# Editing an antibody Fv against a stress responsive alpha/beta barrel protein

A histidine on one of the target's helices lay within reach of both antibody chains, with acidic residues and a hydrophobic patch nearby. The target was a stress responsive alpha/beta barrel protein from Sphingobacteriaceae, and the binder was an antibody Fv.

Target sequence: MNKELLHSVLFWLDPALPAEEVENFKGFFEELEKIPTVKKLQFGRAASTGERAVVDNSFTYSMVATFASLEDHDSYQEDDLHHRAIEKYSKYWTKVVVHDMLVI

Starting design: VH: QVQLLQGGAGLLKPSETLSLTCAVYGGSINAFVFSWIRQPPGKGLEWIGEINNDGNTNYNPSLESRISISVDTSKNQVFLRVRFVTAADTAVYFCSGGYTILYPYYGFSIWGQGTMVTVSS VL: DIVMTQSPLSLPVTPGEPASISCRSSQSLVDDRGKNYLVWYLQKPGQAPHLLIYLAKKRKSGVPGRFSGSGSGTDFTLKISRVEVEDVGVYYCMQHLQSPPTFGQGTKLEIK

The predicted pose of the binder on its target:
């Protein structure tokens, strides 16, 4: 039985970007969700949850993509849409953190 | 979209320090792992080293005692220094970048135009 | 260091004919997921190298379909199904399974 994979990514955008450009960045995720092996993709801004020692809400955008298998994740990584989206939008970010989780 | 423009060219004498710049246009320097790669005249390619977006460096062991790679994020520039040059350091020097989010499996996807460096006595 | 060996080093071709370039590594380039960390570059005359193939067989976006990569482990091949005049230059394989990444000697493709 294949386990699903959650691909969680945090993006910090260039703080000098105008608010209009920060909003335009959502286009990156809109392109990624077109990739055939993406089962589900959710993205958004950091939430205004209460401050606690374990909370890191310093990111600009977060994305979580669900894949049916490790193989589907690899196909996404190798998809031309993925690479073209990165080429178009990589100028926006200064830091990216990825956590990949096998769902149990 | 992202372009790497190299500065400096030169004739150096043995024992001098080579200093090269690579300016990044159309993107954030922090989106890339940058490498320096050289090519002696009529010869193949040799990877010199890299600097990632958190400032950590990794150098070719054959050169590491003489090499320094650094960034100035305020200028959006990457630098190479090679100390104590000899005629063997004569080459075209390229800066190149790999997107951090695709590194290393995607290879070096952006390249500067190259800078010719000649070391003579 | 992983040694990369290309053959042939010089490859004269007639336009419209196929070409094949071999690249062999001194160690397997396969990771624990079965991916081969082998890249092909073309350096056209007077230019910097540019990426053609990554992960041994995947074409970069915009690379013509006449280019294909194959192989696994230690033995890899780049094929051009029908050579065009614009394909002239030096072809390099590179491994990036281990640091330092290392290049083959290059194969100079030229029109005869």
């Amino acid at each position: 039985m294949n386990k699903e994979l959650l691909h969680s990514v945090l993006f910090w955008l260039d703080p000098a970007l105008p608010a209009e450009e920060v909003e335009n960045f959502k286009g990156f995720f809109e392109e990624l969700e077109k990739i055939p092996t993406v089962k589900k993709l959710q993205f958004g801004r950091a939430a205004s949850t209460g401050e606690r020692a374990v909370v890191d809400n310093s990111f600009t955008y977060s994305m979580v993509a669900t894949f049916a298998s490790l193989e589907d994740h690899d196909s996404y990584q190798e998809d031309d849409l993925h690479h073209r989206a990165i080429e178009k939008y990589s100028k926006y970010w200064t830091k990216v953190v990825v956590h990949d989780m096998l769902v149990i | 979209q992202v372009q790497l423009l190299q500065g400096g060219a030169g004739l150096l004498k043995p024992s001098e320090t080579l200093s090269l710049t690579c300016a990044v246009y159309g993107g954030s320097i922090n989106a890339f792992v940058f490498s320096w790669i050289r090519q002696p005249p009529g010869k193949g390619l040799e990877w010199i080293g890299e600097i990632n977006n958190d400032g950590n460096t990794n150098y070719n062991p054959s050169l590491e005692s003489r090499i320094s790679i650094s960034v100035d994020t305020s200028k959006n520039q990457v630098f190479l220094r090679v100390r104590f040059v000899t005629a063997a350091d004569t080459a075209v020097y390229f800066c190149s970048g790999g997107y951090t989010i695709l590194y290393p499996y995607y290879g070096f996807s952006i390249w500067g135009q190259g800078t010719m460096v000649t070391v003579s006595s | 260091d992983i040694v990369m060996t290309q053959s042939p080093l010089s490859l004269p071709v007639t336009p419209g004919e196929p070409a094949s370039i071999s690249c062999r590594s001194s160690q397997s380039l396969v990771d624990d997921r079965g991916k081969n960390y082998l890249v092909w570059y073309l350096q056209k005359p007077g230019q910097a190298p540019h990426l053609l193939i990554y992960l041994a067989k995947k074409r970069k976006s915009g690379v013509p379909g006449r280019f294909s990569g194959s192989g696994s482990g230690t033995d890899f091949t780049l094929k051009i199904s029908r050579v065009e005049v614009e394909d002239v230059g030096v072809y390099y394989c590179m491994q990036h399974l281990q640091s330092p990444p290392t290049f083959g000697q290059g194969t100079k493709l030229e029109i005869k």

Every structure and outcome here was predicted by a model, and none was tested in the laboratory. Binder residues are marked heavy or light, and numbering runs sequentially along each chain rather than following an antibody scheme.

In the starting design, heavy Leu102, heavy Tyr106 and light Tyr54 surrounded that histidine, target His83. Heavy Tyr99 and Ile101 rested against target Ile86, while basic light-chain residues paired with target Asp74, Glu78 and Glu87. Each mutant was made from, and compared with, the best design so far, called the incumbent.

## 1. Light Tyr54→Trp

The light Tyr54→Trp mutant was predicted to be less able to bind the target and was dropped. This framework tyrosine had hydrogen-bonded to target His83 and the backbone of Glu78. Tryptophan lay against both without those bonds, and heavy Tyr105 lost part of its hold on target Gln77. The larger ring may have fitted poorly here and disturbed the neighbouring CDR-H3.

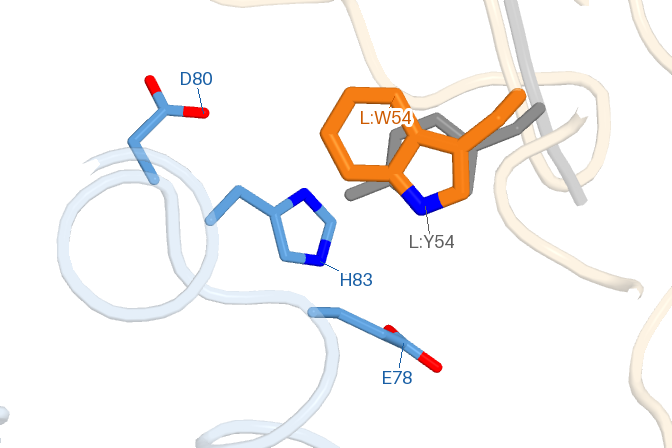
Light Tyr54→Trp, with the old side chain in gray, the new one in orange, and target Glu78, Asp80 and His83 in blue. These views use one predicted model apiece and draw its polar contacts as dashes; the text goes by what most predictions agree on, which may be fewer bonds.

## 2. Heavy Phe32→Pro

In the model, heavy Phe32→Pro rendered the binder far less sticky toward the target, and the incumbent stayed. This CDR-H1 phenylalanine had only grazed target Ser90. The mutant could not be placed on the target with confidence, so its contacts were unknown. The aromatic ring may have supported the loop's shape, a job unsuited to small, backbone-constraining proline.

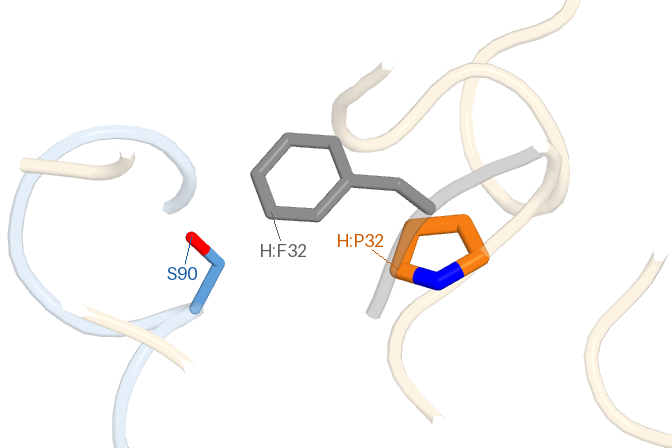
Heavy Phe32→Pro, laid onto the earlier design's pose, with target Ser90.

## 3. Light Arg59→His

Our model suggested that light Arg59→His had little effect on recognition of the target, and the edit was not kept. The CDR-L2 arginine had just brushed target Asp80, and histidine made no lasting contact. Without a salt bridge to begin with, there was probably little to lose.

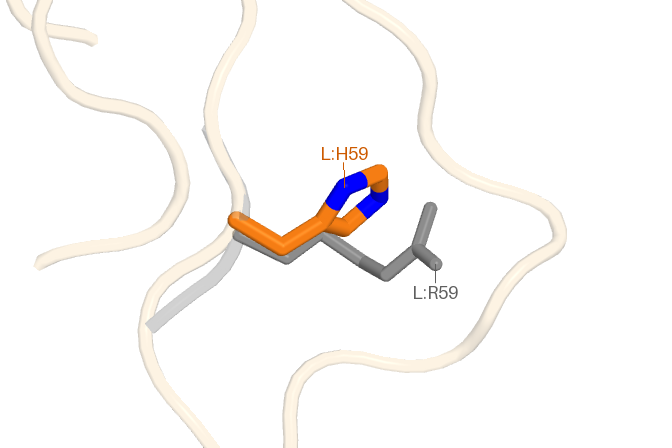
Light Arg59→His, with no target residue close enough to be drawn.

## 4. Heavy Ser28→His

In the presence of heavy Ser28→His, predicted binding appeared enhanced, and this mutant became the incumbent. Serine in CDR-H1 had scarcely reached target Lys91, Trp93 and Thr94. Histidine hydrogen-bonded to target Asp14 and settled against both Asp14 and Thr94. Its longer side chain probably bridged a gap, offering the carboxylate a hydrogen-bond donor and adding a flat surface for packing.

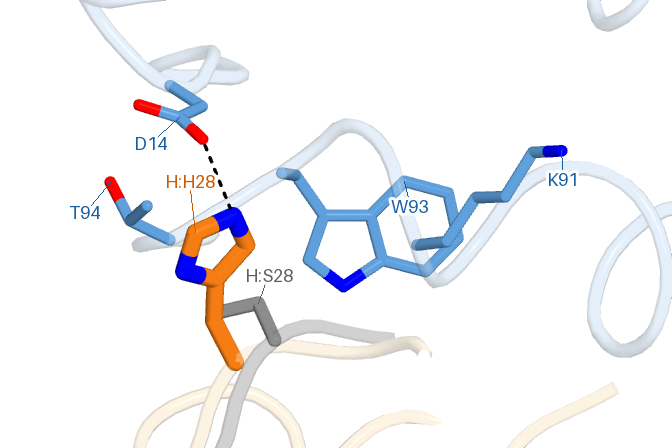
Heavy Ser28→His with target Asp14, Lys91, Trp93 and Thr94.

## 5. Heavy Asn30→Gly

Heavy Asn30→Gly was predicted to leave the binder better able to bind the target and was carried forward. In the incumbent, this CDR-H1 asparagine had only skimmed target Thr94, and glycine made similarly faint contact with target Thr94 and Lys95. The contacts did not explain the gain. Glycine may have allowed a backbone conformation that suited the loop.

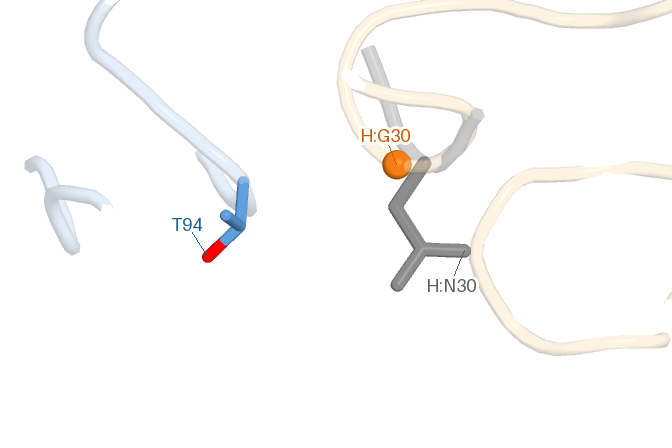
Heavy Asn30→Gly beside target Thr94.

## 6. Heavy Gly30→Gln and light Tyr54→Thr

Together, heavy Gly30→Gln and light Tyr54→Thr rendered the modelled binder less sticky, and neither was kept. Glutamine leaned on target Thr94, but threonine gave up the tyrosine's contacts with target His83 and the Glu78 backbone. Heavy Tyr105 let go of target Gln77, while heavy Tyr106 bonded to that residue's backbone and light Lys58 gained polar contacts with target Glu78 and Asp80. With so much rearranged, the loss could not be assigned to either edit.

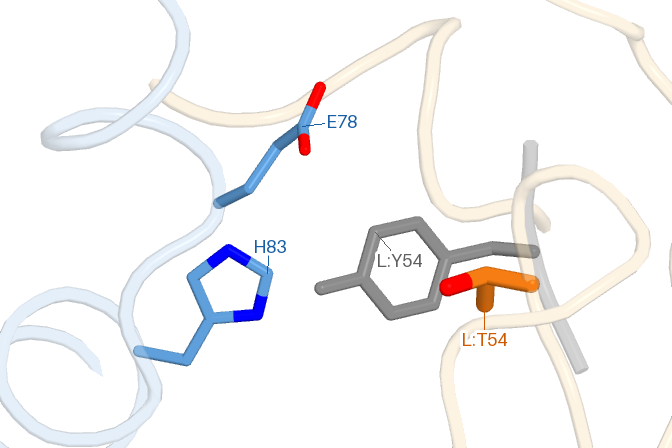
Light Tyr54→Thr with target Glu78 and His83.

## 7. Heavy Tyr106→Arg and light Arg33→Tyr

Our model suggested that heavy Tyr106→Arg with light Arg33→Tyr greatly hindered recognition, so the incumbent stood. The new CDR-H3 arginine still lay against target His83, adding a hydrogen bond to it and a salt bridge to target Glu87. In CDR-L1, however, tyrosine lost the old arginine's salt bridge to target Asp74 and its contacts with target Leu70. Light Tyr54 also lost its bond to the target Glu78 backbone. A new charge pair evidently did not make up for the other changes.

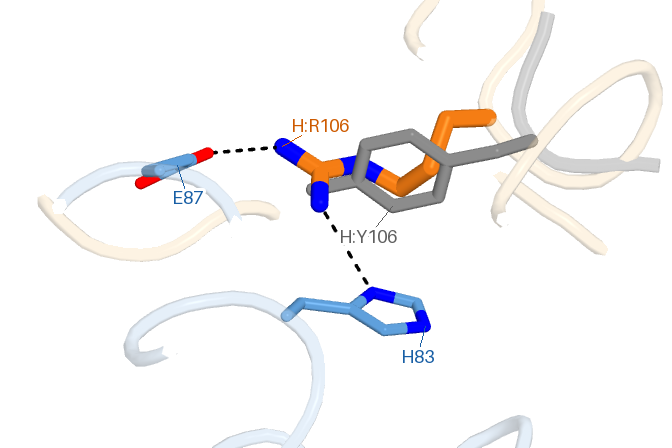
Heavy Tyr106→Arg with target His83 and Glu87.

## 8. Heavy Leu102→Val

With heavy Leu102→Val, computed binding appeared diminished, and the edit was set aside. Leucine in CDR-H3 had spanned target His83 and Ile86, whereas the shorter valine reached only Ile86. Heavy Tyr105 lost its hydrogen bonds to target Gln77, although heavy Tyr106 gained bonds to target Gln77, His82 and His83. Leucine's close nonpolar fit seemed to be worth more than these replacements.

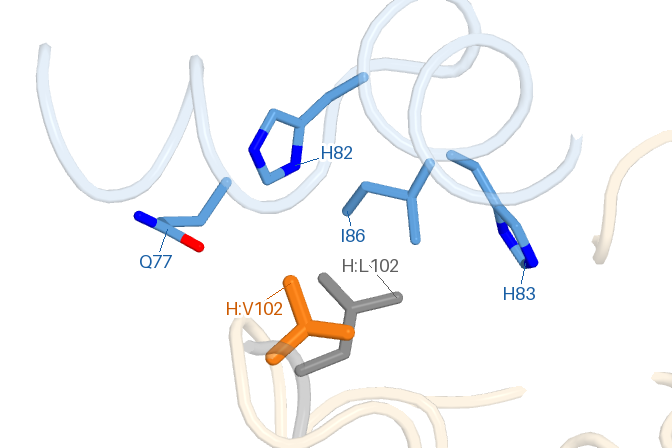
Heavy Leu102→Val with target Gln77, His82, His83 and Ile86.

## 9. Heavy Phe32→Glu

The heavy Phe32→Glu mutant was predicted to be far less able to bind and was discarded. Glutamate made no stable target contact, but phenylalanine had hardly touched target Ser90, so the contacts did not account for the large drop. Taken with the proline result, this suggested that the ring had a structural role within the antibody.

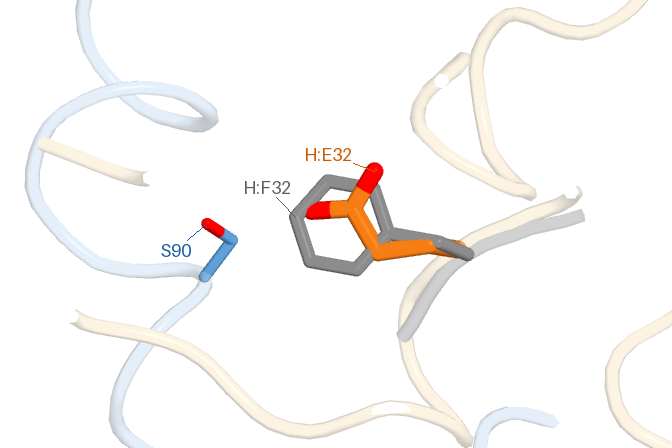
Heavy Phe32→Glu near target Ser90.

## 10. Light Arg33→Lys

In the prediction, light Arg33→Lys made the binder less sticky, and arginine was retained. Lysine kept the salt bridge to target Asp74 but neither rested on target Leu70 nor bonded to its backbone. Heavy Tyr105, light Lys35 and light Tyr54 also lost contacts. Positive charge alone seemed insufficient, perhaps because arginine's broad guanidinium group could serve a carboxylate and a backbone carbonyl together.

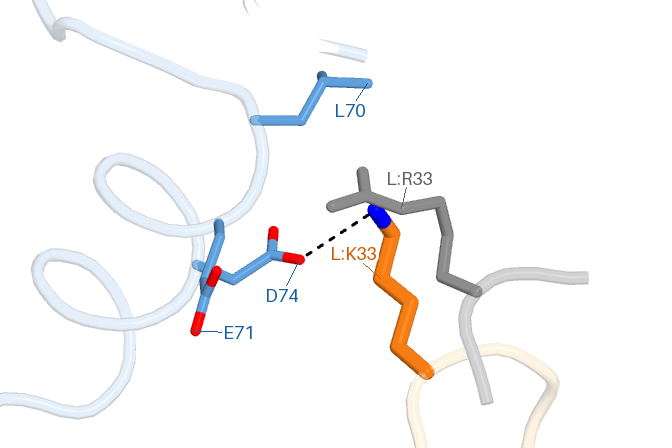
Light Arg33→Lys with target Leu70, Glu71 and Asp74.

## 11. Light Arg33→Tyr

Our model suggested that light Arg33→Tyr alone hindered recognition, and it was not adopted. The uncharged ring found no lasting partner in place of target Leu70 and Asp74, which probably explained the loss. The drop was smaller than for mutant 7, implying that heavy Tyr106→Arg had added harm in that pairing despite its new salt bridge.

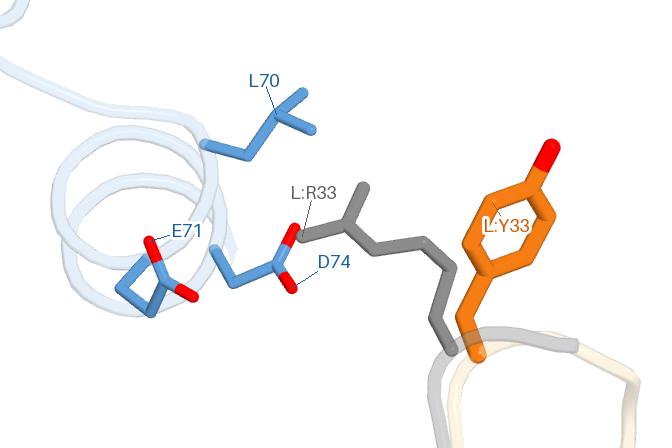
Light Arg33→Tyr with target Leu70, Glu71 and Asp74.

## 12. Heavy Leu102→Glu

In the presence of heavy Leu102→Glu, modelled binding appeared diminished, leaving the incumbent in place. Glutamate still lay against target His83 and Ile86 and even hydrogen-bonded to His83. Meanwhile, heavy Tyr105 lost its bonds to target Gln77, and light Tyr54 came off target His83. Partly burying a charge beside an isoleucine probably cost more than the new bond returned.

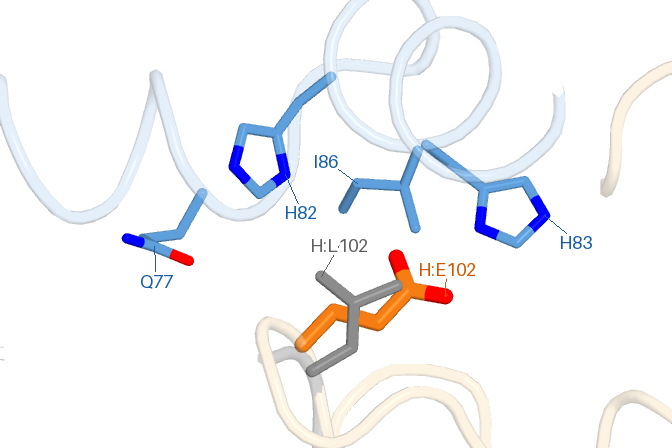
Heavy Leu102→Glu with target Gln77, His82, His83 and Ile86.

## 13. Heavy Val33→Tyr and light Tyr54→Leu

The mutant combining heavy Val33→Tyr and light Tyr54→Leu was predicted to be better able to bind, and it became the incumbent. Heavy position 33, in CDR-H1, had no persistent target contact before or after. Light Leu54 only brushed target His83 and lacked the tyrosine's bond to the target Glu78 backbone.

The new contacts arose elsewhere. Heavy Ala31 met target Trp93, and heavy Tyr103 and Tyr106 replaced heavy Tyr105 against target Gln77. The benefit may therefore have come from resettled loops, though neither edit was tried alone and neither could take the credit.

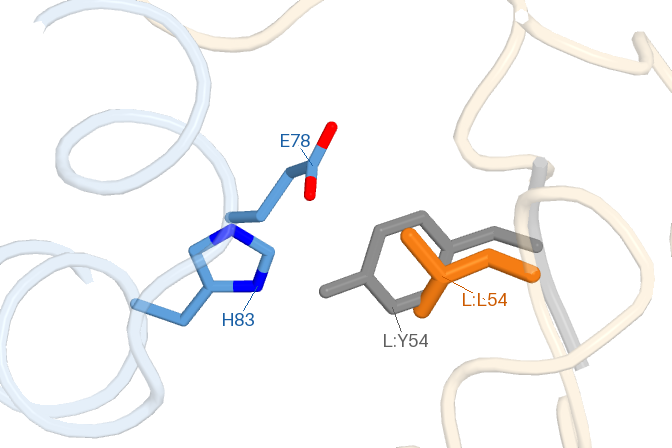
Light Tyr54→Leu with target Glu78 and His83.

## 14. Heavy Tyr103→Pro

In the model, heavy Tyr103→Pro left the binder about as sticky as before, and the incumbent was retained. The CDR-H3 tyrosine had rested on target Gln77, which proline scarcely reached. That ring contact apparently contributed little, perhaps because heavy Tyr106 also covered Gln77.

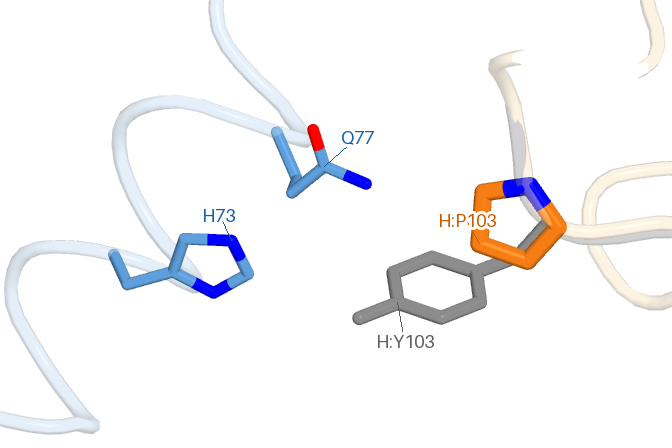
Heavy Tyr103→Pro with target His73 and Gln77.

## 15. Heavy Gly30→Thr and light Lys35→Thr

Our model suggested that heavy Gly30→Thr with light Lys35→Thr severely hindered recognition, and both were dropped. Heavy Thr30 gained a hydrogen bond to the target Thr94 backbone. Light Thr35, in CDR-L1, lost the lysine's salt bridges to target Asp74 and Glu78. Heavy Ala31 also left target Trp93, and heavy Tyr105 took back target Gln77 from heavy Tyr103 and Tyr106. The missing salt bridges were a plausible cause, but replacing the glycine could also have mattered.

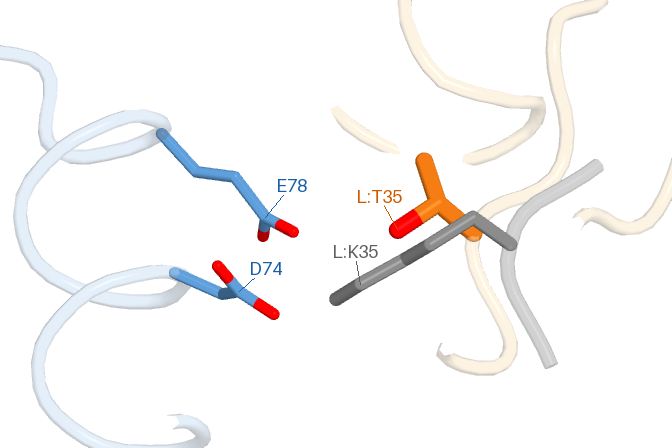
Light Lys35→Thr with target Asp74 and Glu78.

## 16. Heavy Leu102→Ile

With heavy Leu102→Ile, predicted binding appeared diminished, and leucine stayed. Both isomers sat against target His83 and Ile86, so the contacts offered no explanation. Alongside the valine and glutamate results, this suggested that leucine's particular shape mattered as well as its hydrophobicity.

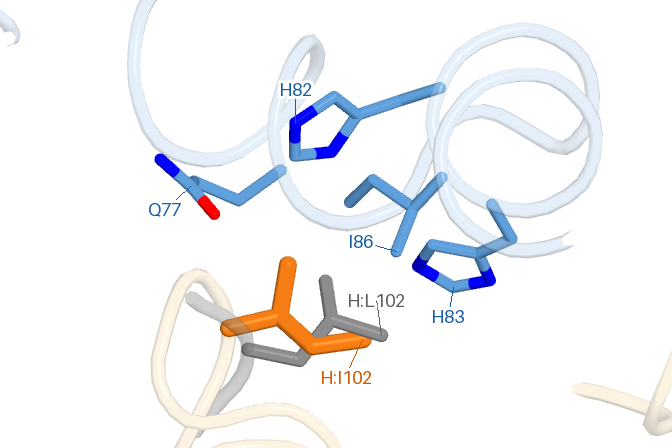
Heavy Leu102→Ile with target Gln77, His82, His83 and Ile86.

## 17. Light Lys35→Ile and light Leu55→Glu

Light Lys35→Ile with light Leu55→Glu was predicted to leave the binder far less able to bind, and the pair was rejected. Isoleucine could not form the salt bridges to target Asp74 and Glu78. The CDR-L2 glutamate lay against target Glu78 as leucine had, but now brought like charges together. Light Lys58 lost its salt bridge to target Asp80, and heavy Tyr105 again replaced heavy Tyr103 and Tyr106 at target Gln77. Both edits probably worsened the charge match with this acidic surface, in unknown shares.

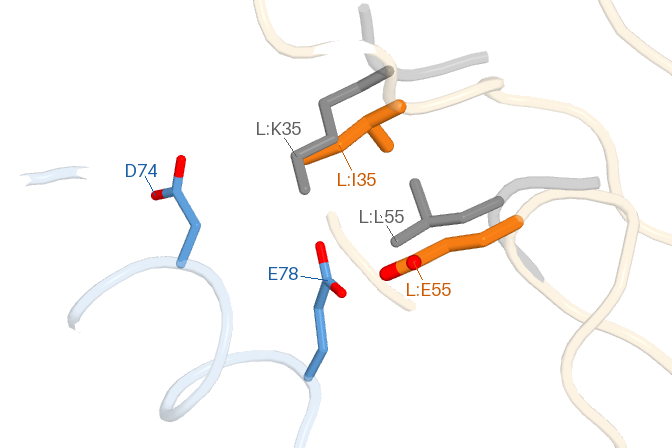
Light Lys35→Ile and light Leu55→Glu with target Asp74 and Glu78.

## 18. Heavy Ala31→Glu and light Lys60→Tyr

Heavy Ala31→Glu and light Lys60→Tyr rendered the modelled binder far less sticky, and neither was carried forward. The CDR-H1 glutamate exchanged alanine's contact with target Trp93 for hydrogen bonds to target Ser90 and the Lys91 backbone. The CDR-L2 tyrosine leaned on target His83 but lost the lysine's salt bridge to target Glu87. Among other shifts, light Lys35 lost its bridge to target Asp74. New hydrogen bonds seemed a poor trade for these charge pairs, although the edits' effects could not be separated.

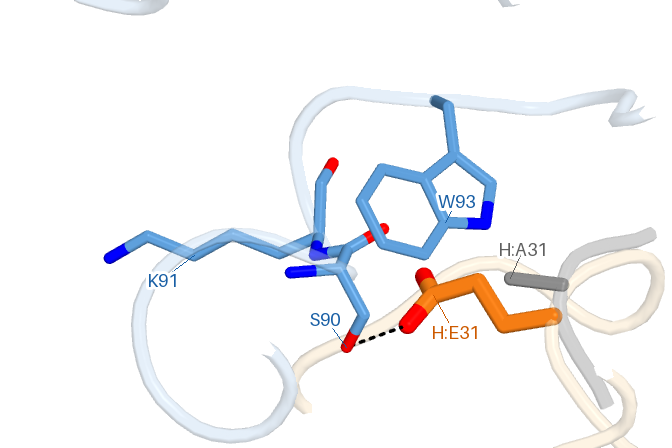
Heavy Ala31→Glu with target Ser90, Lys91 and Trp93.

## The resulting design

Mutant 13 was the best overall, carrying heavy Ser28→His, Asn30→Gly and Val33→Tyr, plus light Tyr54→Leu. It was predicted to be a far better binder than the starting design, and its interface was modelled with confidence.

Final design: VH: QVQLLQGGAGLLKPSETLSLTCAVYGGHIGAFYFSWIRQPPGKGLEWIGEINNDGNTNYNPSLESRISISVDTSKNQVFLRVRFVTAADTAVYFCSGGYTILYPYYGFSIWGQGTMVTVSS VL: DIVMTQSPLSLPVTPGEPASISCRSSQSLVDDRGKNYLVWYLQKPGQAPHLLILLAKKRKSGVPGRFSGSGSGTDFTLKISRVEVEDVGVYYCMQHLQSPPTFGQGTKLEIK

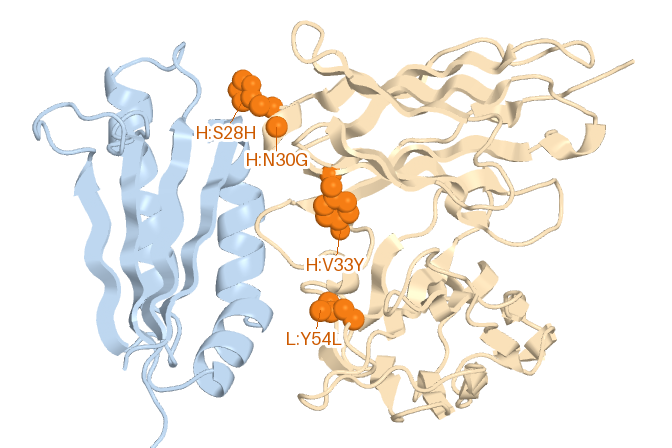
The whole final complex, with the target in pale blue, the binder in pale orange and the side chains that differ from the start as orange spheres.

## What this target wanted from a binder

The predictions favored a positively charged light-chain face against the target's acidic helical residues. Light Arg33 paired with target Asp74, light Lys35 with target Asp74 and Glu78, light Lys58 with target Asp80, and light Lys60 with target Glu87. Light position 33 specifically preferred arginine, which also reached the target Leu70 backbone. Support for light Lys35 and Lys60 came only from paired edits, and light Lys58 was never varied.

On the heavy chain, the predictions favored leucine at 102 against target His83 and Ile86, histidine at 28 beside target Asp14, glycine at 30 and phenylalanine at 32, with indirect support for tyrosine at 106. Heavy Tyr99 and Ile101, both unedited, covered the patch around target Ile86, with the isoleucine also reaching target Phe11, Trp93 and Val96. Heavy Tyr33 and light Leu54 were favored as a pair.

The predictions argued against tryptophan at light 54, charged or beta-branched side chains at heavy 102, and combinations that stripped the light chain's salt bridges or placed an acid beside target Glu78. They also warned against treating heavy Phe32 as expendable because it hardly met the target, and against counting a new hydrogen bond as a gain without asking what it displaced.